# Interface mutations in a minibinder against a putative transcriptional regulator

The target is a putative transcriptional regulator from Chromatiaceae.

Target sequence: MNTKELNDAIGQRLREARQAQGLSLAQLSERTGNELSKSRISNYEQGIRRMGIEQAQTLTQALGTVSPVYLLCLDDSAPELSPEEQRLIGNFRAADPTGRLRVLEAAEEAKNG

Starting minibinder: MSKEELREELMRRIERLGYTADNPAAREAAIAFYRLLSNDSGISERTLRILLILLDEAEEEERR

Predicted starting complex, target first:
Amino acid sequence: MNTKELNDAIGQRLREARQAQGLSLAQLSERTGNELSKSRISNYEQGIRRMGIEQAQTLTQALGTVSPVYLLCLDDSAPELSPEEQRLIGNFRAADPTGRLRVLEAAEEAKNG
Amino acid sequence: MSKEELREELMRRIERLGYTADNPAAREAAIAFYRLLSNDSGISERTLRILLILLDEAEEEERR
């Protein structure tokens, strides 16, 4: 992955996370305690500038819905997944906390027999 | 440099950043990335290279 592709991917993830919560650039900036201006956040989203590890932590704390690992495109720890595995993960992510625990318990029981 | 050598080098640099950073956000980020590298169950060379870029930039910003 070249630098341009990384900047664009990070920017896309930031914009999607912000928009999913209905936040304007100014509102997100305010949530960071104005540590990051709306201009700076806009540059991150457009891929003009790449956020660093400090800014990723600040933004994800302000967003509350994604992790710095996700935002910085470091979440490739999962290998290629089968369609069944993808459905399982999708269902898990859609579940509420109680449902997620049930999925984890079922998986642990299946692993142990 | 092998993938494992790169991973261990990045762990050392992240730990150093966590001790030297004045900003709480930088320290929290370092903790998260250290956990990522410590719990390696298939971390890719691509991810290690992204971390290398980010750490290089963070160290350059500290020199400013």

All structures and binding outcomes here are computational estimates, and none has been measured.

## A29Y+I53R

In the starting design, the first parent, binder A29 on helix 2 rests against target I53, while the binder's own I53, on helix 3, grazes target R50. The mutant is expected to be a much weaker binder and is discarded. It cannot be placed reliably on the target, possibly because tyrosine does not fit where a methyl group sat.

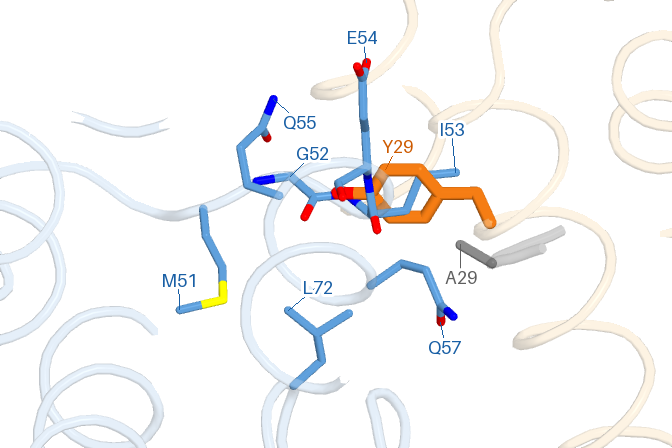
A29Y laid onto the parent's pose, with the old side chain gray, the new one orange and target residues, including I53, E54 and Q57, blue. Dashes in these pictures mark polar contacts in a single prediction; some don't hold up in repeat predictions, and the text doesn't count them.

## E28D+R46I

Binder E28, on helix 2, lies against target Q57, and R46, on helix 3, touches target M1 and forms a salt bridge with target D76. Predicted affinity is lower, so the parent stays. No dependable binding mode emerges. Isoleucine cannot maintain the salt bridge and aspartate shortens the reach toward target Q57, either of which could contribute.

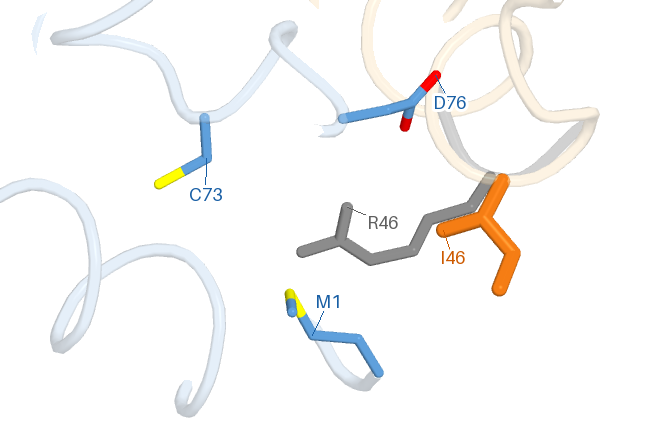
R46I beside target M1, C73 and D76.

## E28V+L54Q

These mutations replace binder E28, next to target Q57, and L54, which extends from helix 3 to target I53 and L72. The mutant underperforms badly in silico and is dropped. Its placement is uncertain. Glutamine may bury an amide without a hydrogen-bonding partner, and valine is less suited to a helix than glutamate.

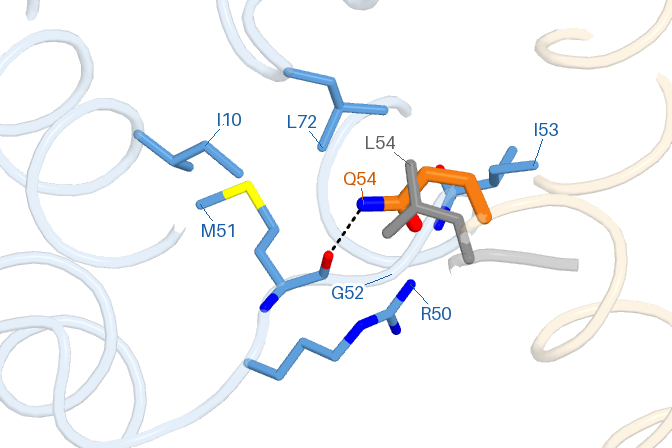
L54Q among target I10, R50, I53 and L72.

## L51A+I53A

Two side chains on binder helix 3 are truncated: L51, which contacts target L74, and I53, which only brushes target R50. The pair is expected to reduce affinity sharply and is not kept. No convincing complex is predicted, perhaps because alanine leaves too little nonpolar surface to cover target L74.

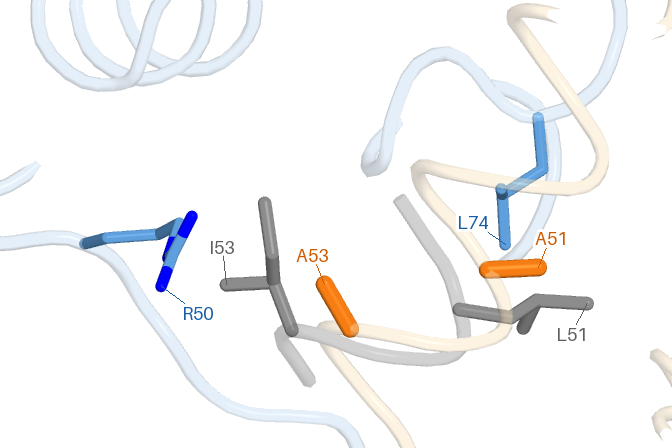
L51A+I53A with target R50 and L74.

## L36W+I53M

Binder L36, on helix 2, sits against target V69, while binder I53 makes marginal contact with target R50. This mutant is expected to be a much stronger binder and becomes the parent.

W36 spans target V69 and L74, whereas M53 only skims target L6 and R50. Binder L54 gains contact with target R50, although binder N23, A25 and I50 lose some packing. The broad indole ring plausibly covers the hydrophobic patch better than leucine, but its effect cannot be separated from that of methionine.

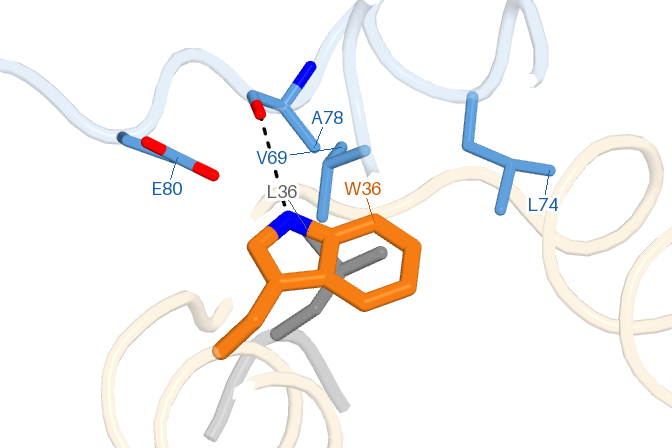
L36W near target V69, L74, A78 and E80.

## A25M+T47F

On binder helix 2, A25 lightly touches target E54, Q57 and T58. On helix 3, T47 meets target L74 and hydrogen-bonds to target D76. Predicted affinity is far lower, and the parent is retained. The mutant has no well-defined position on the target. Both replacements add bulk that may obstruct docking, and phenylalanine lacks threonine's hydroxyl.

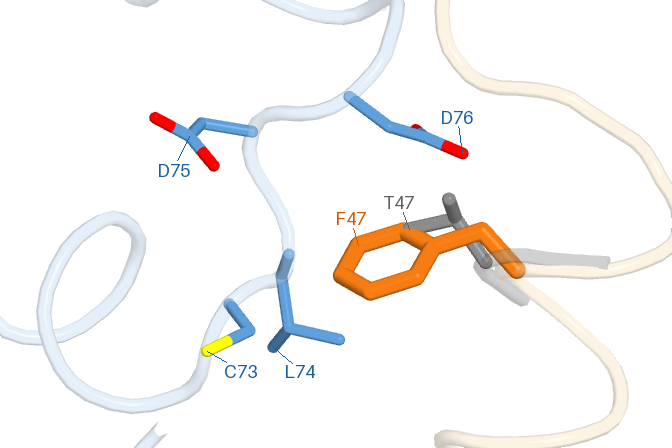
T47F laid onto the parent's pose, near target L74 and D76.

## A26H+A29T

Both alanines lie on binder helix 2, with A26 against target E54 and A29 against target I53 and Q57. The mutant underperforms by a wide margin in silico and is set aside. The new residues keep the same partners, but the binder shifts, separating its E28 from target Q57 and its F33 from target L72. Larger side chains may push the helix out of place.

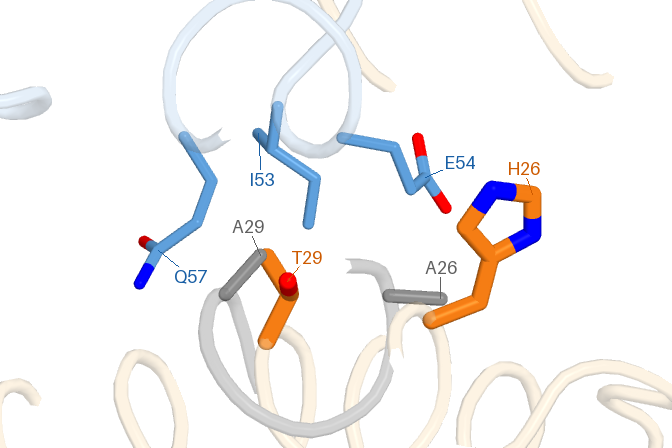
A26H+A29T facing target I53, E54 and Q57.

## I43H+L55F

Binder I43 is a loop residue with no consistent target contact, and L55, on helix 3, leans on target I53. The mutations are expected to reduce affinity greatly, and neither is retained. H43 just reaches target D76, and F55, though larger than leucine, only grazes target I53. Poor fit of the ring is possible, but helix 3 gains packing elsewhere, so the contacts do not explain so large a loss.

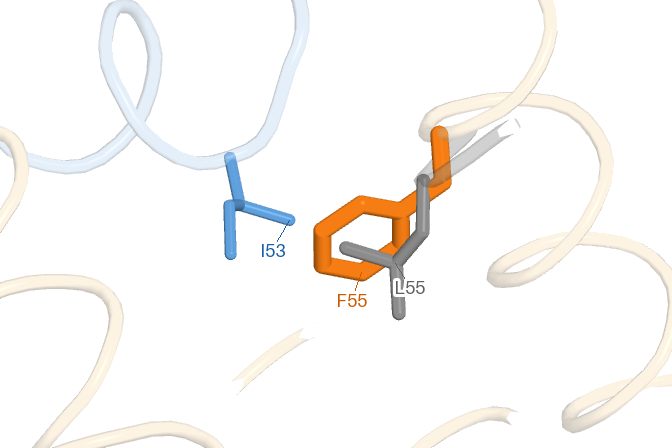
L55F next to target I53.

## F33I+L54H

Binder F33, on helix 2, covers target I53, P68, V69 and L72, while L54 touches target R50 and L72. The mutant outperforms the parent in silico and replaces it.

Of the phenylalanine's partners, I33 keeps only target I53. H54, however, nestles among target L6, L72 and L74 and hydrogen-bonds to the L72 backbone. Binder E28 gains a hydrogen bond to target Q57, and binder I50 and L51 pick up target L6 and L74, respectively. Histidine may suit this site by combining a flat packing surface with a satisfied polar group, perhaps helped by the smaller residue at position 33.

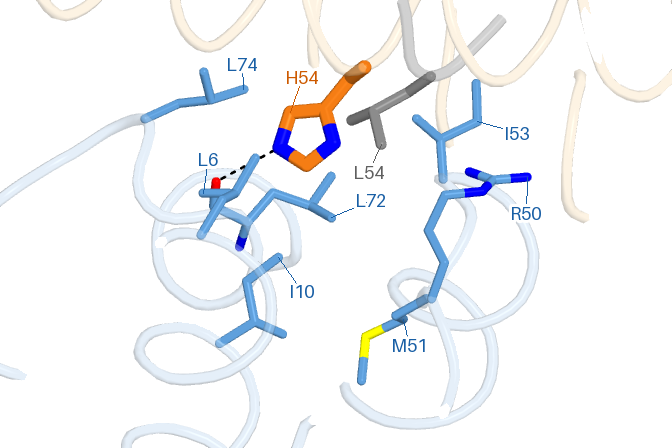
L54H surrounded by target L6, R50, I53, L72 and L74.

## A25N+T47I

In the new parent, binder A25 contacts target E54 and binder T47 contacts target L74. The mutant is expected to be a weaker binder and is not carried forward. I47 lies against target L74 and D76, but N25 only brushes target Q57 and Q61, and binder E28 loses its hydrogen bond to target Q57. Disturbance along helix 2 may outweigh the added packing.

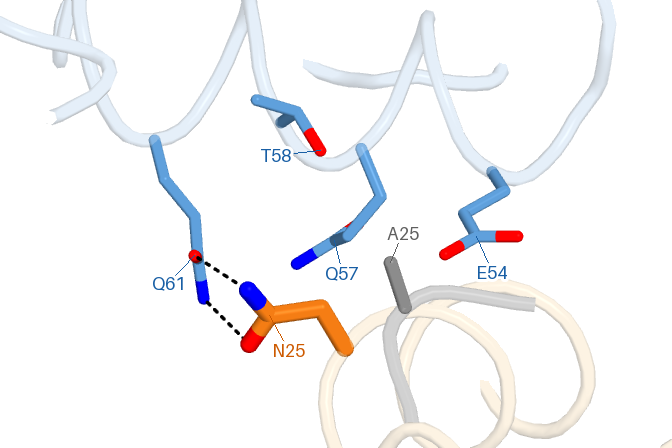
A25N near target E54, Q57, T58 and Q61.

## I33P+H54V

Binder I33 touches target I53, and H54 sits among target L6, L72 and L74, bonded to the L72 backbone. Predicted affinity is much lower, leaving the parent in place. No reliable complex is obtained. Proline probably distorts helix 2, and the valine side chain cannot reproduce histidine's reach or hydrogen bond. Either could be enough.

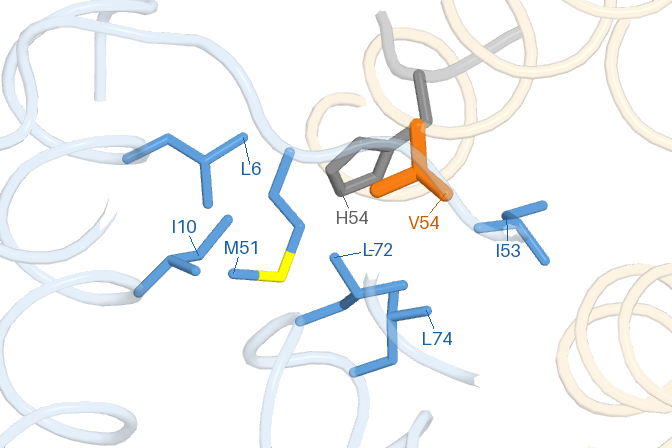
H54V among target L6, I10, L72 and L74.

## E57N+E61D

Binder E57 and E61, toward the end of helix 3, both form salt bridges with target R50, and E57 also lies along it. Together the mutations are expected to enhance affinity, and the mutant becomes the parent.

N57 still rests on target R50 and D61 preserves the charge pairing, while binder L17 and I33 lose their packing with target I53. One acidic partner may suffice for this arginine, and shorter side chains have less flexibility to lose on binding, but the contacts offer no clear explanation.

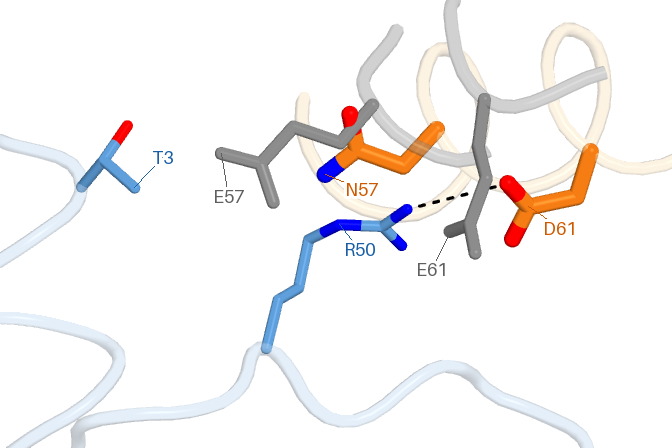
E57N+E61D with target T3 and R50.

## I50Q+N57W

On binder helix 3, I50 bridges target L6 and L74, and N57 adjoins target R50. In silico the mutant underperforms severely, so it is rejected. Q50 makes only glancing contact with target M1, C73 and L74. W57 reaches target T3, L6 and R50, but binder M53 loses its hold on T3 and L6. Tryptophan may merely displace existing packing, while glutamine likely suits the target leucines poorly.

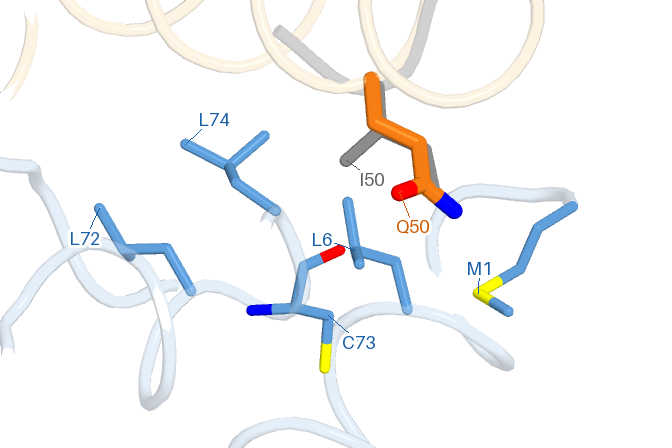
I50Q near target M1, L6, C73 and L74.

## E28R+D61E

Binder E28 hydrogen-bonds to target Q57 and Q61, and binder D61 pairs with target R50. A far weaker binder is expected, and the parent stands. R28 still touches target Q57 but hydrogen-bonds only to target Q61, while E61 keeps the salt bridge. The lost bond or the charge reversal may be costly, although restoring glutamate could also undo part of the earlier gain.

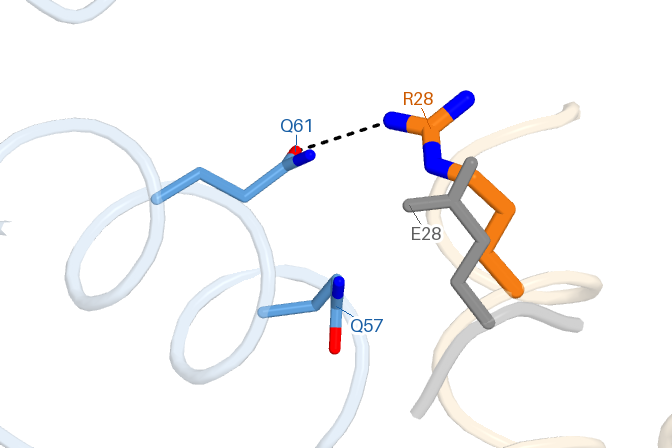
E28R opposite target Q57 and Q61.

## L17H+L51I

Binder L17, on helix 1, is just within reach of target I53, and L51 abuts target L74. These mutations are expected to reduce affinity substantially and are discarded. The binding mode is unresolved, so contacts give no explanation. Histidine might disturb packing between the binder's helices, and β-branched isoleucine may fit less well than leucine.

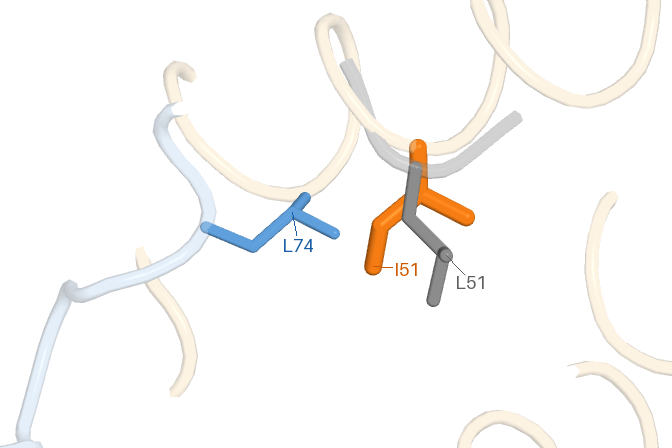
L51I beside target L74.

## E28R+A29L

Binder E28 bonds to target Q57 and Q61, and its neighbor A29 fits against target I53 and Q57. Predicted affinity is far below that of the parent, which is kept. L29 retains both partners, but R28 has no stable target contact, and binder A25 comes away from target E54 and Q57. Leucine may wedge the helices apart, though E28R could carry its own cost.

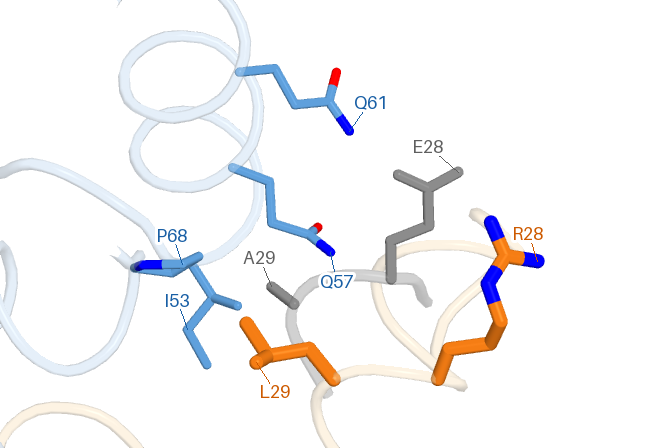
E28R+A29L with target I53, Q57, Q61 and P68.

## L17A+W36F

Binder L17 skims target I53, while W36 covers target V69 and L74. The mutant greatly underperforms in silico and is dropped. A17 has no lasting contact with the target, and F36 keeps both of tryptophan's partners. These changes scarcely account for the loss, which may reflect the smaller ring or a cavity left within the binder by alanine.

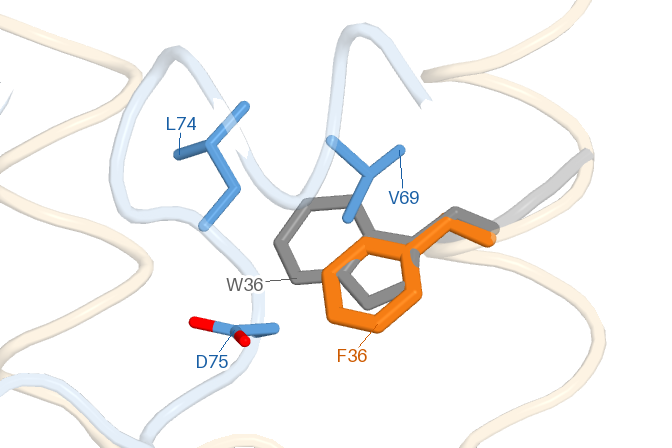
W36F against target V69, L74 and D75.

## A25V+A29Q

Binder A25 lies close to target E54 and Q57, and A29 to target I53 and Q57. The mutant is expected to be a much weaker binder, so the parent is unchanged. V25 disengages, Q29 holds only target I53, and binder E28 loses its hydrogen bonds to target Q57 and Q61. Added bulk probably prevents helix 2 from approaching closely.

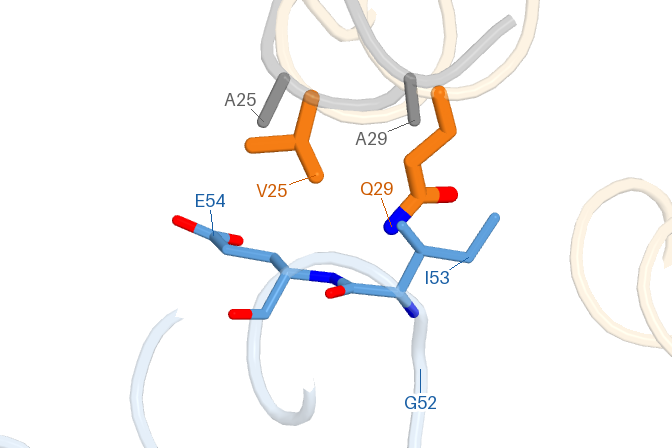
A25V+A29Q near target G52, I53 and E54, with the parent laid onto the mutant's pose.

## A29S+L51F

Binder A29 faces target I53 and Q57, and L51 rests on target L74. The pair is expected to reduce affinity steeply and is not adopted. The mutant cannot be positioned with confidence. Serine is small but brings a hydroxyl next to a nonpolar side chain, and phenylalanine may crowd target L74.

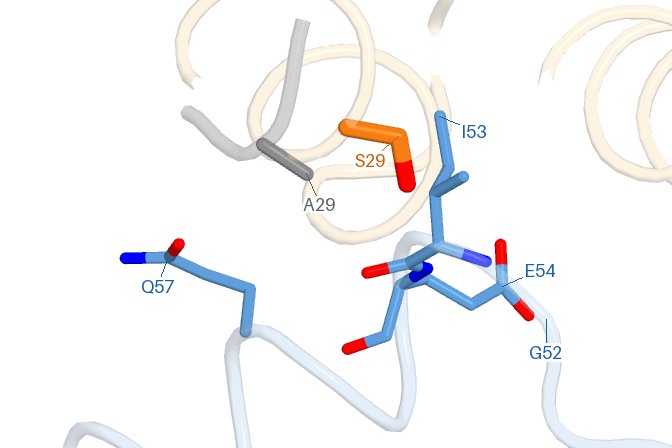
A29S laid onto the parent's pose, near target I53, E54 and Q57.

## The design carrying F33I+L36W+I53M+L54H+E57N+E61D

The best design combines L36W+I53M, F33I+L54H and E57N+E61D. Its predicted affinity is far higher than that of the starting design, and its interface is modelled with confidence.

Final sequence: MSKEELREELMRRIERLGYTADNPAAREAAIAIYRWLSNDSGISERTLRILLMHLDNAEEDERR

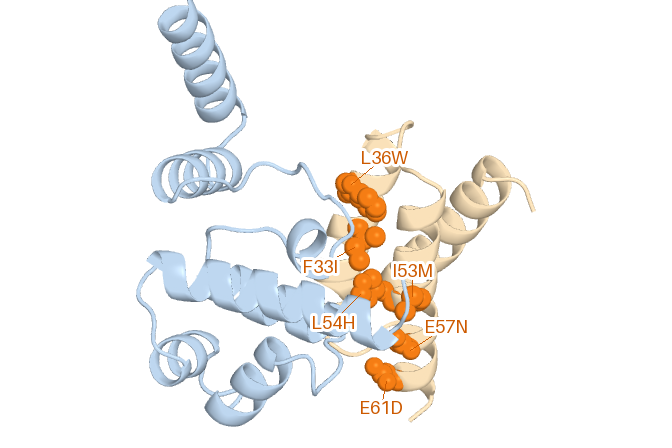
The final complex, with the target pale blue, the binder pale orange and side chains that differ from the start as orange spheres.

Because every mutation comes in a pair, preferences at single positions remain inferences. The predictions favor hydrophobic coverage centered on target L74, supplied by binder I33, W36, T47, I50 and L51, with the large ring of W36 extending to target V69. Binder I50 and M53 cover target L6, and H54 adds both ring packing and a hydrogen bond to the backbone of target L72.

Around this patch, the predictions favor alanine at binder positions 25 and 29, where helix 2 approaches target I53, E54 and Q57, and glutamate at 28 to hydrogen-bond with target Q57 and Q61. Target R50 is served by a short neutral residue at binder position 57 and an aspartate at 61.

They disfavor enlarging either alanine, placing arginine at binder position 28 or proline in helix 2, making position 50 polar, shrinking W36 or H54, and replacing the binder's leucines at 17, 51 and 55.